# Side-chain swaps in a nanobody against ribosomal protein L14e

The target is the archaeal 50S ribosomal protein L14e: MVVERGRVCTKLLGREAGNICAITERVDKNFAMVVGPNVRKRRCNITHLELHDTKLELPDEASDDDFINELTKMIQ

The starting nanobody, numbered sequentially along its chain, is: QVQLQESGGGLVQAGGSLRLSCAAAGRTSSIYLMGWFRQAPGKEREFVGTMLWSSGRTYYADSVKGRFIISRDNAKNTVYLQMNSLKPEDTAVYYCAAYVPLGSLSHLKQYWGQGTQVTVSS

Computed backbone of the complex, before any changes:
Amino acid sequence: MVVERGRVCTKLLGREAGNICAITERVDKNFAMVVGPNVRKRRCNITHLELHDTKLELPDEASDDDFINELTKMIQ
Amino acid sequence: QVQLQESGGGLVQAGGSLRLSCAAAGRTSSIYLMGWFRQAPGKEREFVGTMLWSSGRTYYADSVKGRFIISRDNAKNTVYLQMNSLKPEDTAVYYCAAYVPLGSLSHLKQYWGQGTQVTVSS
Repeated sequence: MVVERGRVCTKLLGREAGNICAITERVDKNFAMVVGPNVRKRRCNITHLELHDTKLELPDEASDDDFINELTKMIQ
Repeated sequence: QVQLQESGGGLVQAGGSLRLSCAAAGRTSSIYLMGWFRQAPGKEREFVGTMLWSSGRTYYADSVKGRFIISRDNAKNTVYLQMNSLKPEDTAVYYCAAYVPLGSLSHLKQYWGQGTQVTVSS
């Protein structure tokens, strides 16, 4: 799976372990920014994420809230 | 439908060890992730560690890394938390959690146990 904007993931550790999120941007080789309905916007070590084969297809100008809304639809 | 029951808590002196167990019952064949959390009085629930069930890979909070070991017994549907070099700061109610997909890995249902008390005296 590619570490890229729109990649759907599950956090594997931390307070938010088990929660769905999506990558909004790759920061560097080790970190990506993630957001989710129950995941605060933060830098996250990529090795702490389980990447899924689902990718959100949102416009380049989409906000973090747009990502959260799409993920919320997936868990309803 | 997964039911979780923790056991093995108790009183131990600092530097000592305890082993917690979490027995899973019900529809356990689809468990994706299991883990341990803890809550000390007056504090928020704190992550301890998780195990990805398919591979057995484990992930730990920095505060317990190197001291706590998560393991499992698939035949008994049981996850363990081996706690070594215990400190008074480890005193808490320890909760087992399991995460089960609802149709896809993107949608997990979380199940919790009732908790087991661990008290580490100085």

All structures and binding changes here are computed predictions rather than laboratory measurements.

## 1. S106D

Carrying S106D, the binder forms a predicted interaction that roughly matches that of the starting design. In CDR3, S106 only grazes target V8, I20, H52, M74 and I75. Aspartate adds a hydrogen bond to target T54 and rests against M74, but placing a charge among largely nonpolar neighbours may offset those gains. The swap is not kept.

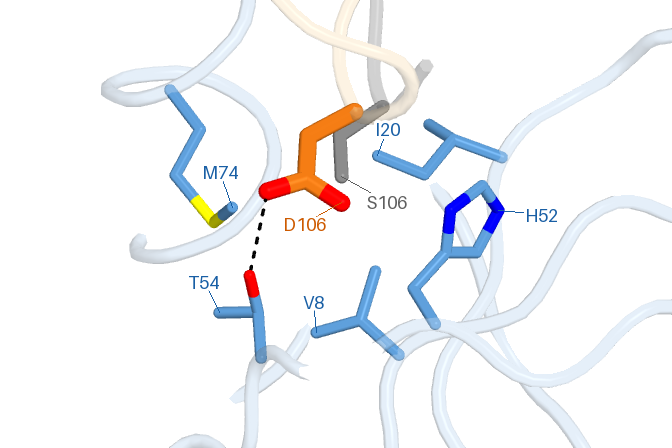
S106D near target V8, I20, H52, T54 and M74, with the old side chain gray, the new one orange and target residues blue. Throughout, dashed lines are the polar contacts of just the one model drawn; the discussion ignores those that don't recur across predictions.

## 2. Y99W

For Y99W, the prediction is a gain in affinity. The CDR3 tyrosine lies against target A17 and G18 and hydrogen-bonds to the A17 backbone. Tryptophan keeps both packing contacts without that bond, and its broader ring plausibly covers these small residues more fully. This design becomes the running best.

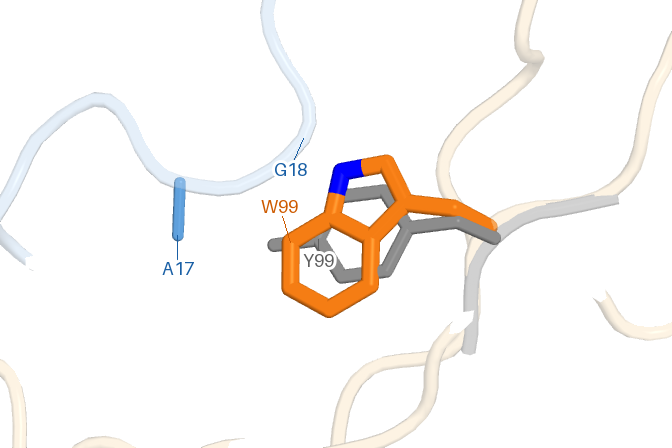
Y99W beside target A17 and G18.

## 3. H107N

With H107N, the binder's modelled affinity holds about steady. H107, in CDR3, touches target I75 and hydrogen-bonds to its backbone. Asparagine bonds to the backbone of target Q76 instead and contacts M74, I75 and Q76. One polar link to the target's C-terminus seems to substitute for another, and the running best is unchanged.

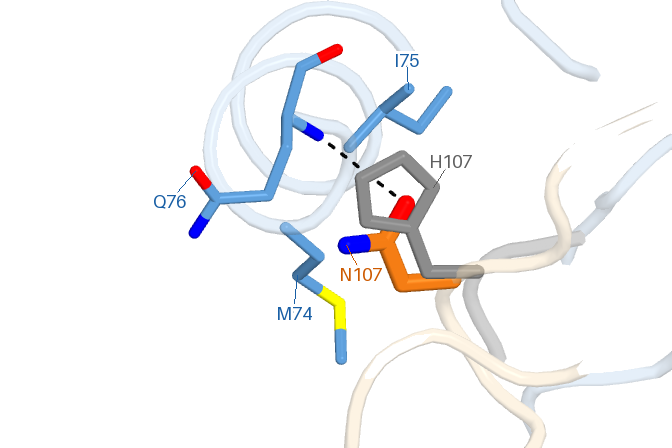
H107N beside target M74, I75 and Q76.

## 4. H107W

H107W may make the binder less potent than the running best, according to the prediction. The indole gives up histidine's contacts with target I75, lying instead against V8, I20 and M74 and bonding to the M74 backbone. The inference is that this position benefits more from holding the very end of the target chain than from added bulk. H107 stays.

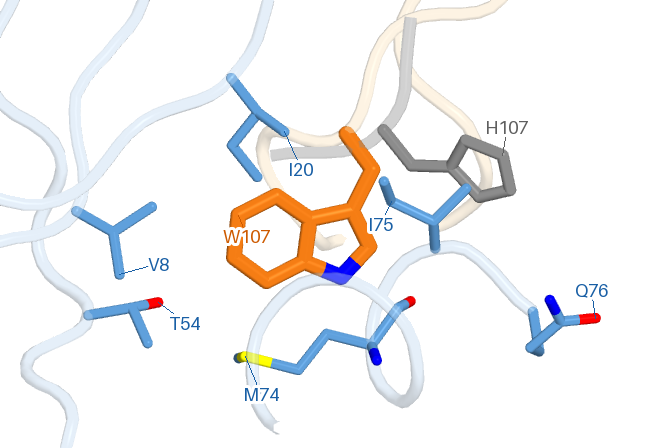
H107W among target V8, I20, T54, M74, I75 and Q76.

## 5. T50I

In the T50I variant, predicted recognition of the target is poorer. The binder's T50, in CDR2, hydrogen-bonds to the backbone of target L12. Isoleucine has no hydroxyl with which to do so and merely brushes target L12, A17 and G18, while binder W99 loses its contact with A17. The missing bond is a likely cause, and threonine is retained.

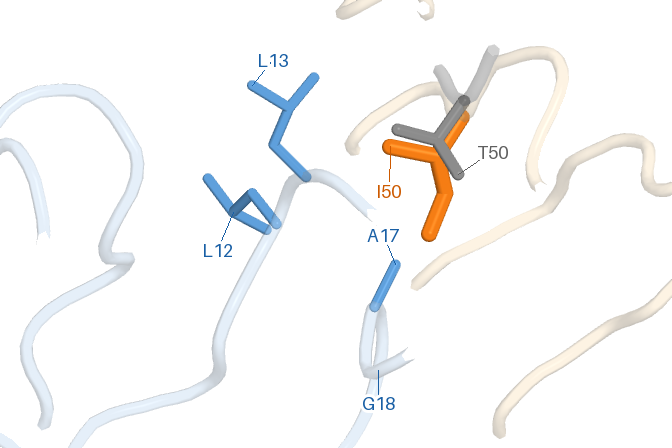
T50I near target L12, L13, A17 and G18.

## 6. W99V and H107L

Carrying W99V and H107L, the binder is predicted to interact far more weakly than the running best. The complex cannot be modelled reliably, so the new contacts are unknown. Valine removes the ring that covers target A17 and G18, and leucine cannot make histidine's bond to the target I75 backbone. Either loss could be responsible, and neither swap is kept.

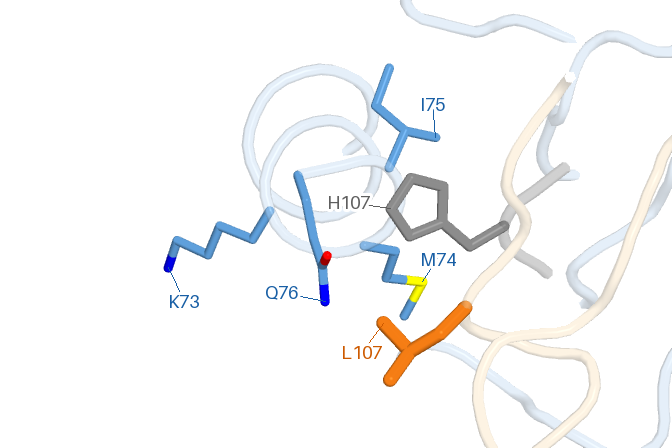
H107L near target K73, M74, I75 and Q76.

## 7. L33F

L33F points to a large loss of predicted affinity. The CDR1 leucine makes only glancing contact with target K11, L12 and G18, yet with phenylalanine no convincing binding arrangement emerges. The contacts do not explain this, although a rigid ring might crowd the interface or neighbouring binder loops. L33 remains.

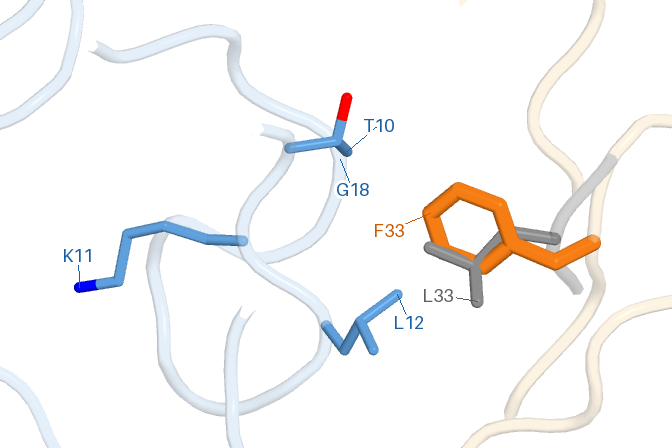
L33F near target T10, K11, L12 and G18.

## 8. T50M

When the binder is modified by T50M, its computed affinity falls. Methionine reaches target A17 but forfeits the hydrogen bond to the L12 backbone. Binder W99 loses its packing with A17 and gains a bond to the target G18 backbone. As with isoleucine, a larger nonpolar side chain appears to be a poor exchange for the hydroxyl, so T50 stays.

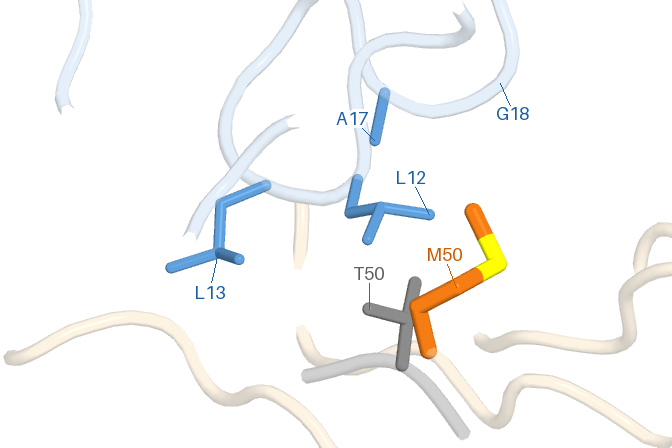
T50M near target L12, L13, A17 and G18.

## 9. L52F and L105I

Together, L52F and L105I are expected to make the binder far less potent than the running best. Beforehand, binder L52 in CDR2 skims target L12 and E50, while L105 in CDR3 hydrogen-bonds through its backbone to target H52. Afterwards, the binder's placement is too uncertain to read. A bulkier ring or a shifted branch point could each disturb the fit, and this design cannot separate them. Both are set aside.

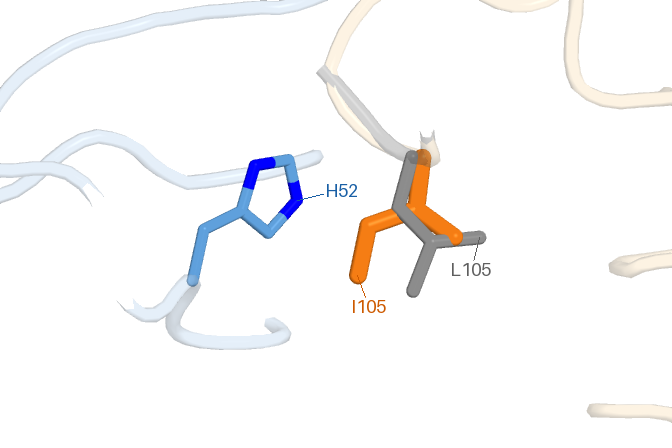
L105I beside target H52.

## 10. L105I and H107N

In the variant with L105I and H107N, modelled recognition of the target is better. I105 nestles against target H52 in place of leucine's backbone bond. N107 keeps contact with target I75 while moving the hydrogen bond to the Q76 backbone, and binder L52 settles against target L12.

Since H107N alone was about neutral, the gain probably needs isoleucine, alone or in concert with asparagine. That also casts suspicion on L52F in the preceding design. Both swaps enter the running best.

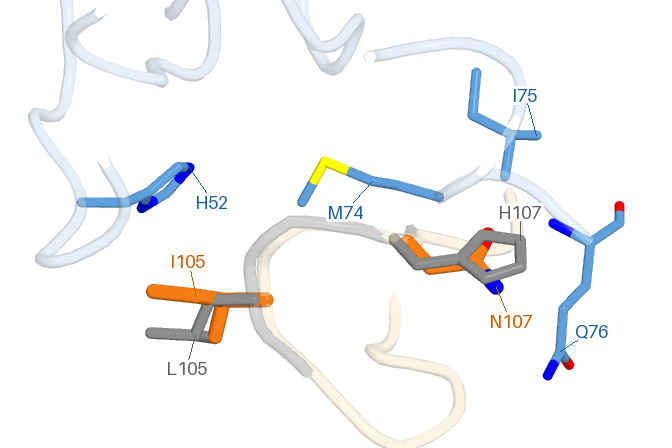
L105I and H107N with target H52, M74, I75 and Q76.

## 11. W99F

Carrying W99F, the binder has a predicted interaction far weaker than that of the running best, with no dependable model of the complex. Phenylalanine offers less surface than tryptophan for covering target A17 and G18. Unlike both tryptophan and the original tyrosine, it also lacks a side-chain hydrogen-bond donor. Aromatic character alone therefore seems insufficient, and W99 is retained.

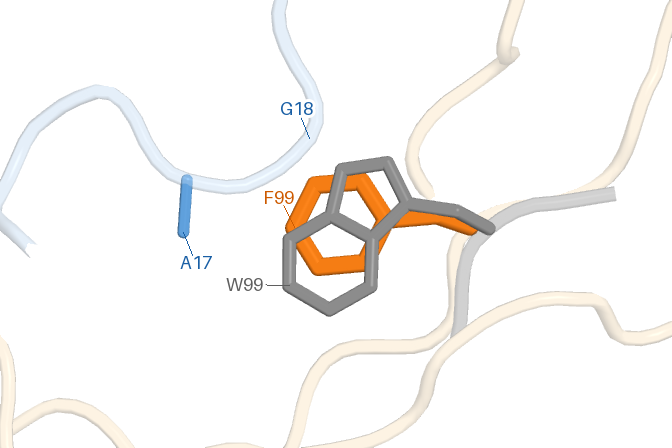
W99F beside target A17 and G18.

## 12. L52M

L52M signals a loss of predicted affinity. Both leucine and methionine lie against target L12, so the contacts offer no clear explanation. Methionine's flexible, unbranched chain may fit less snugly or cost more to hold in place. The running best keeps L52.

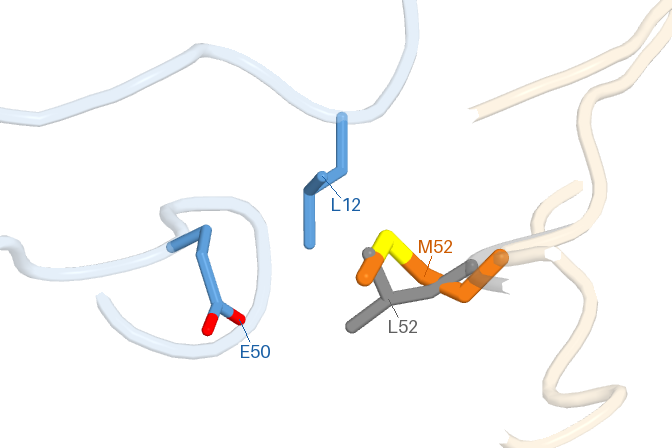
L52M near target L12 and E50.

## 13. T50H

With T50H, modelled affinity drops steeply. Threonine's bond to the target L12 backbone gives way to a complex too uncertain to interpret. Histidine can form hydrogen bonds, but its ring is probably too large to do so from the same spot. Taken with isoleucine and methionine, this suggests that small size matters alongside polarity, and T50 stays.

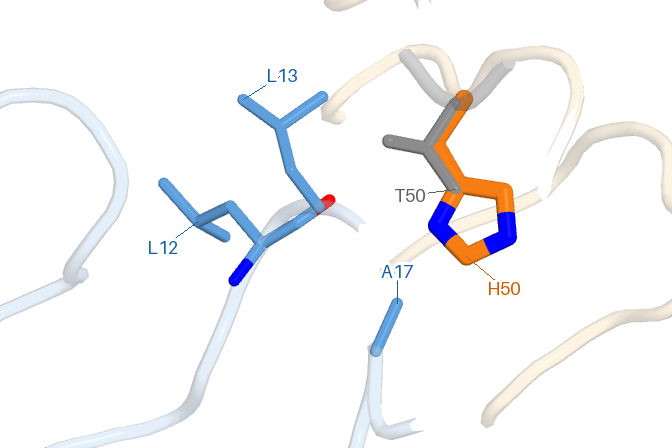
T50H near target L12, L13 and A17.

## 14. V100A and G103R

V100A and G103R are predicted to leave the binder about as potent as the running best. Neither CDR3 position has a lasting target contact beforehand, and A100 makes none either. R103 hydrogen-bonds to the backbone of target Q76, and binder N107 adds a bond to the I75 backbone. Such bonds at a chain end may gain little over bonds to water, or the swaps may offset each other. Neither is carried forward.

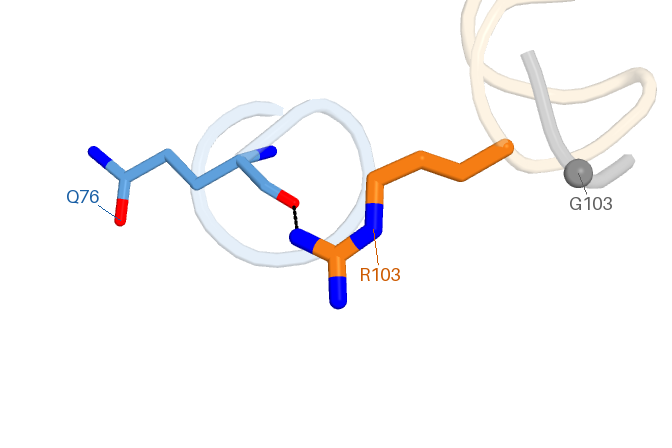
G103R beside target Q76.

## 15. S106L

In the S106L variant, predicted recognition of the target is better. Serine sits loosely near target V8, I20, H52 and M74, whereas leucine fits against I20, H52 and T54. Elsewhere, binder Y32 gains a hydrogen bond to target E50, and binder L52 also closes onto E50. Given the neutral result with aspartate, this patch seems to reward nonpolar filling more than an added polar bond. S106L joins the running best.

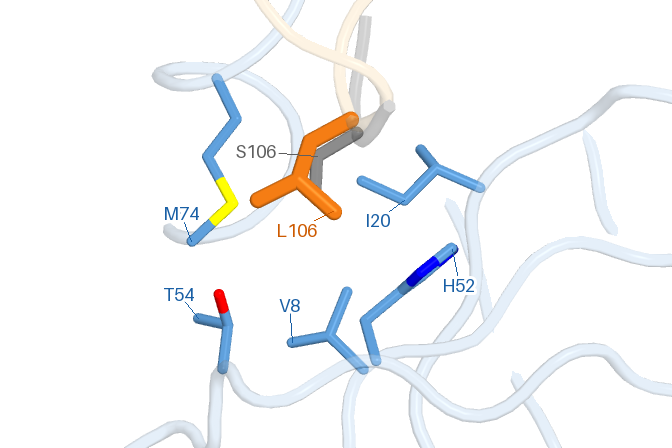
S106L among target V8, I20, H52, T54 and M74.

## 16. L52N

Carrying L52N, the binder forms a weaker predicted interaction than the running best. Leucine presses against target L12 and E50, which the polar asparagine scarcely reaches, and binder N107 loses its bond to the target Q76 backbone. Considered with methionine, this suggests that the position needs both leucine's hydrophobicity and its shape. The swap is dropped.

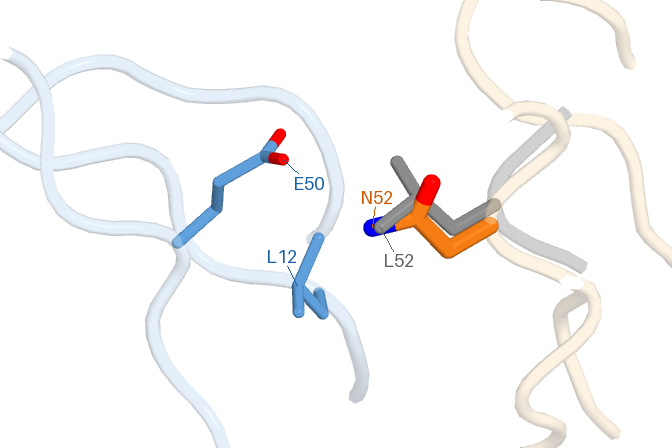
L52N near target L12 and E50.

## The resulting design

The best design overall carries Y99W, L105I, S106L and H107N, all in CDR3. It is predicted to bind far better than the starting nanobody, and its interface is modelled with confidence.

Its sequence is: QVQLQESGGGLVQAGGSLRLSCAAAGRTSSIYLMGWFRQAPGKEREFVGTMLWSSGRTYYADSVKGRFIISRDNAKNTVYLQMNSLKPEDTAVYYCAAWVPLGSILNLKQYWGQGTQVTVSS

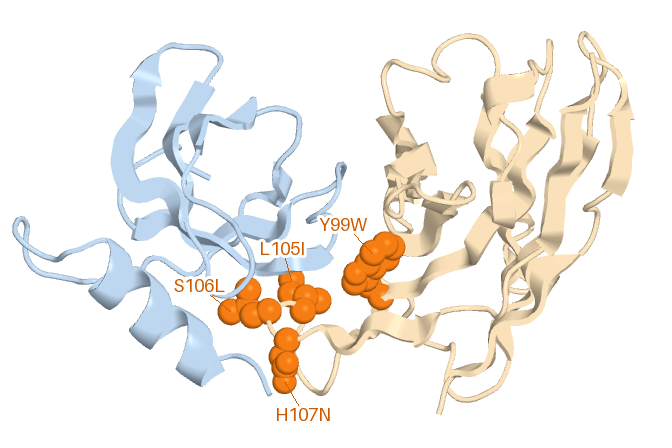
The final complex, with the target pale blue, the binder pale orange and the side chains that differ from the start as orange spheres.

## What L14e wants from a binder

Along the target's loop from L12 to A17 and the adjoining G18, the predictions favor close packing combined with hydrogen bonds to the backbone. Binder position 99 does best with tryptophan, a broad ring with a donor, which covers A17 and G18 and bonds to the A17 backbone in the final model. Position 50 favors a small threonine bonded to the target L12 backbone, and position 52 a leucine against target L12 and E50.

Several unvaried binder residues complete this surface. F47 meets target L13 and G14, Y59 meets L12 and L13, and L108 meets G18. E44 forms a salt bridge with target R15, while Y32 contacts target T10 and bonds to E50.

At the patch formed by target I20, H52 and T54, the predictions favor branched hydrophobic side chains: leucine at binder position 106 and isoleucine at 105, the latter supported only alongside N107. Position 107 suits a modest polar residue, asparagine or histidine, that can bond to the backbone of the target's C-terminus.

The predictions argue against larger residues at binder position 50, phenylalanine at 33 or 99, methionine or asparagine at 52, and tryptophan at 107. Valine at 99, leucine at 107 and phenylalanine at 52 are suspect, but appear only in paired swaps. Extra hydrogen bonds from D106 or R103 come with no clear predicted gain.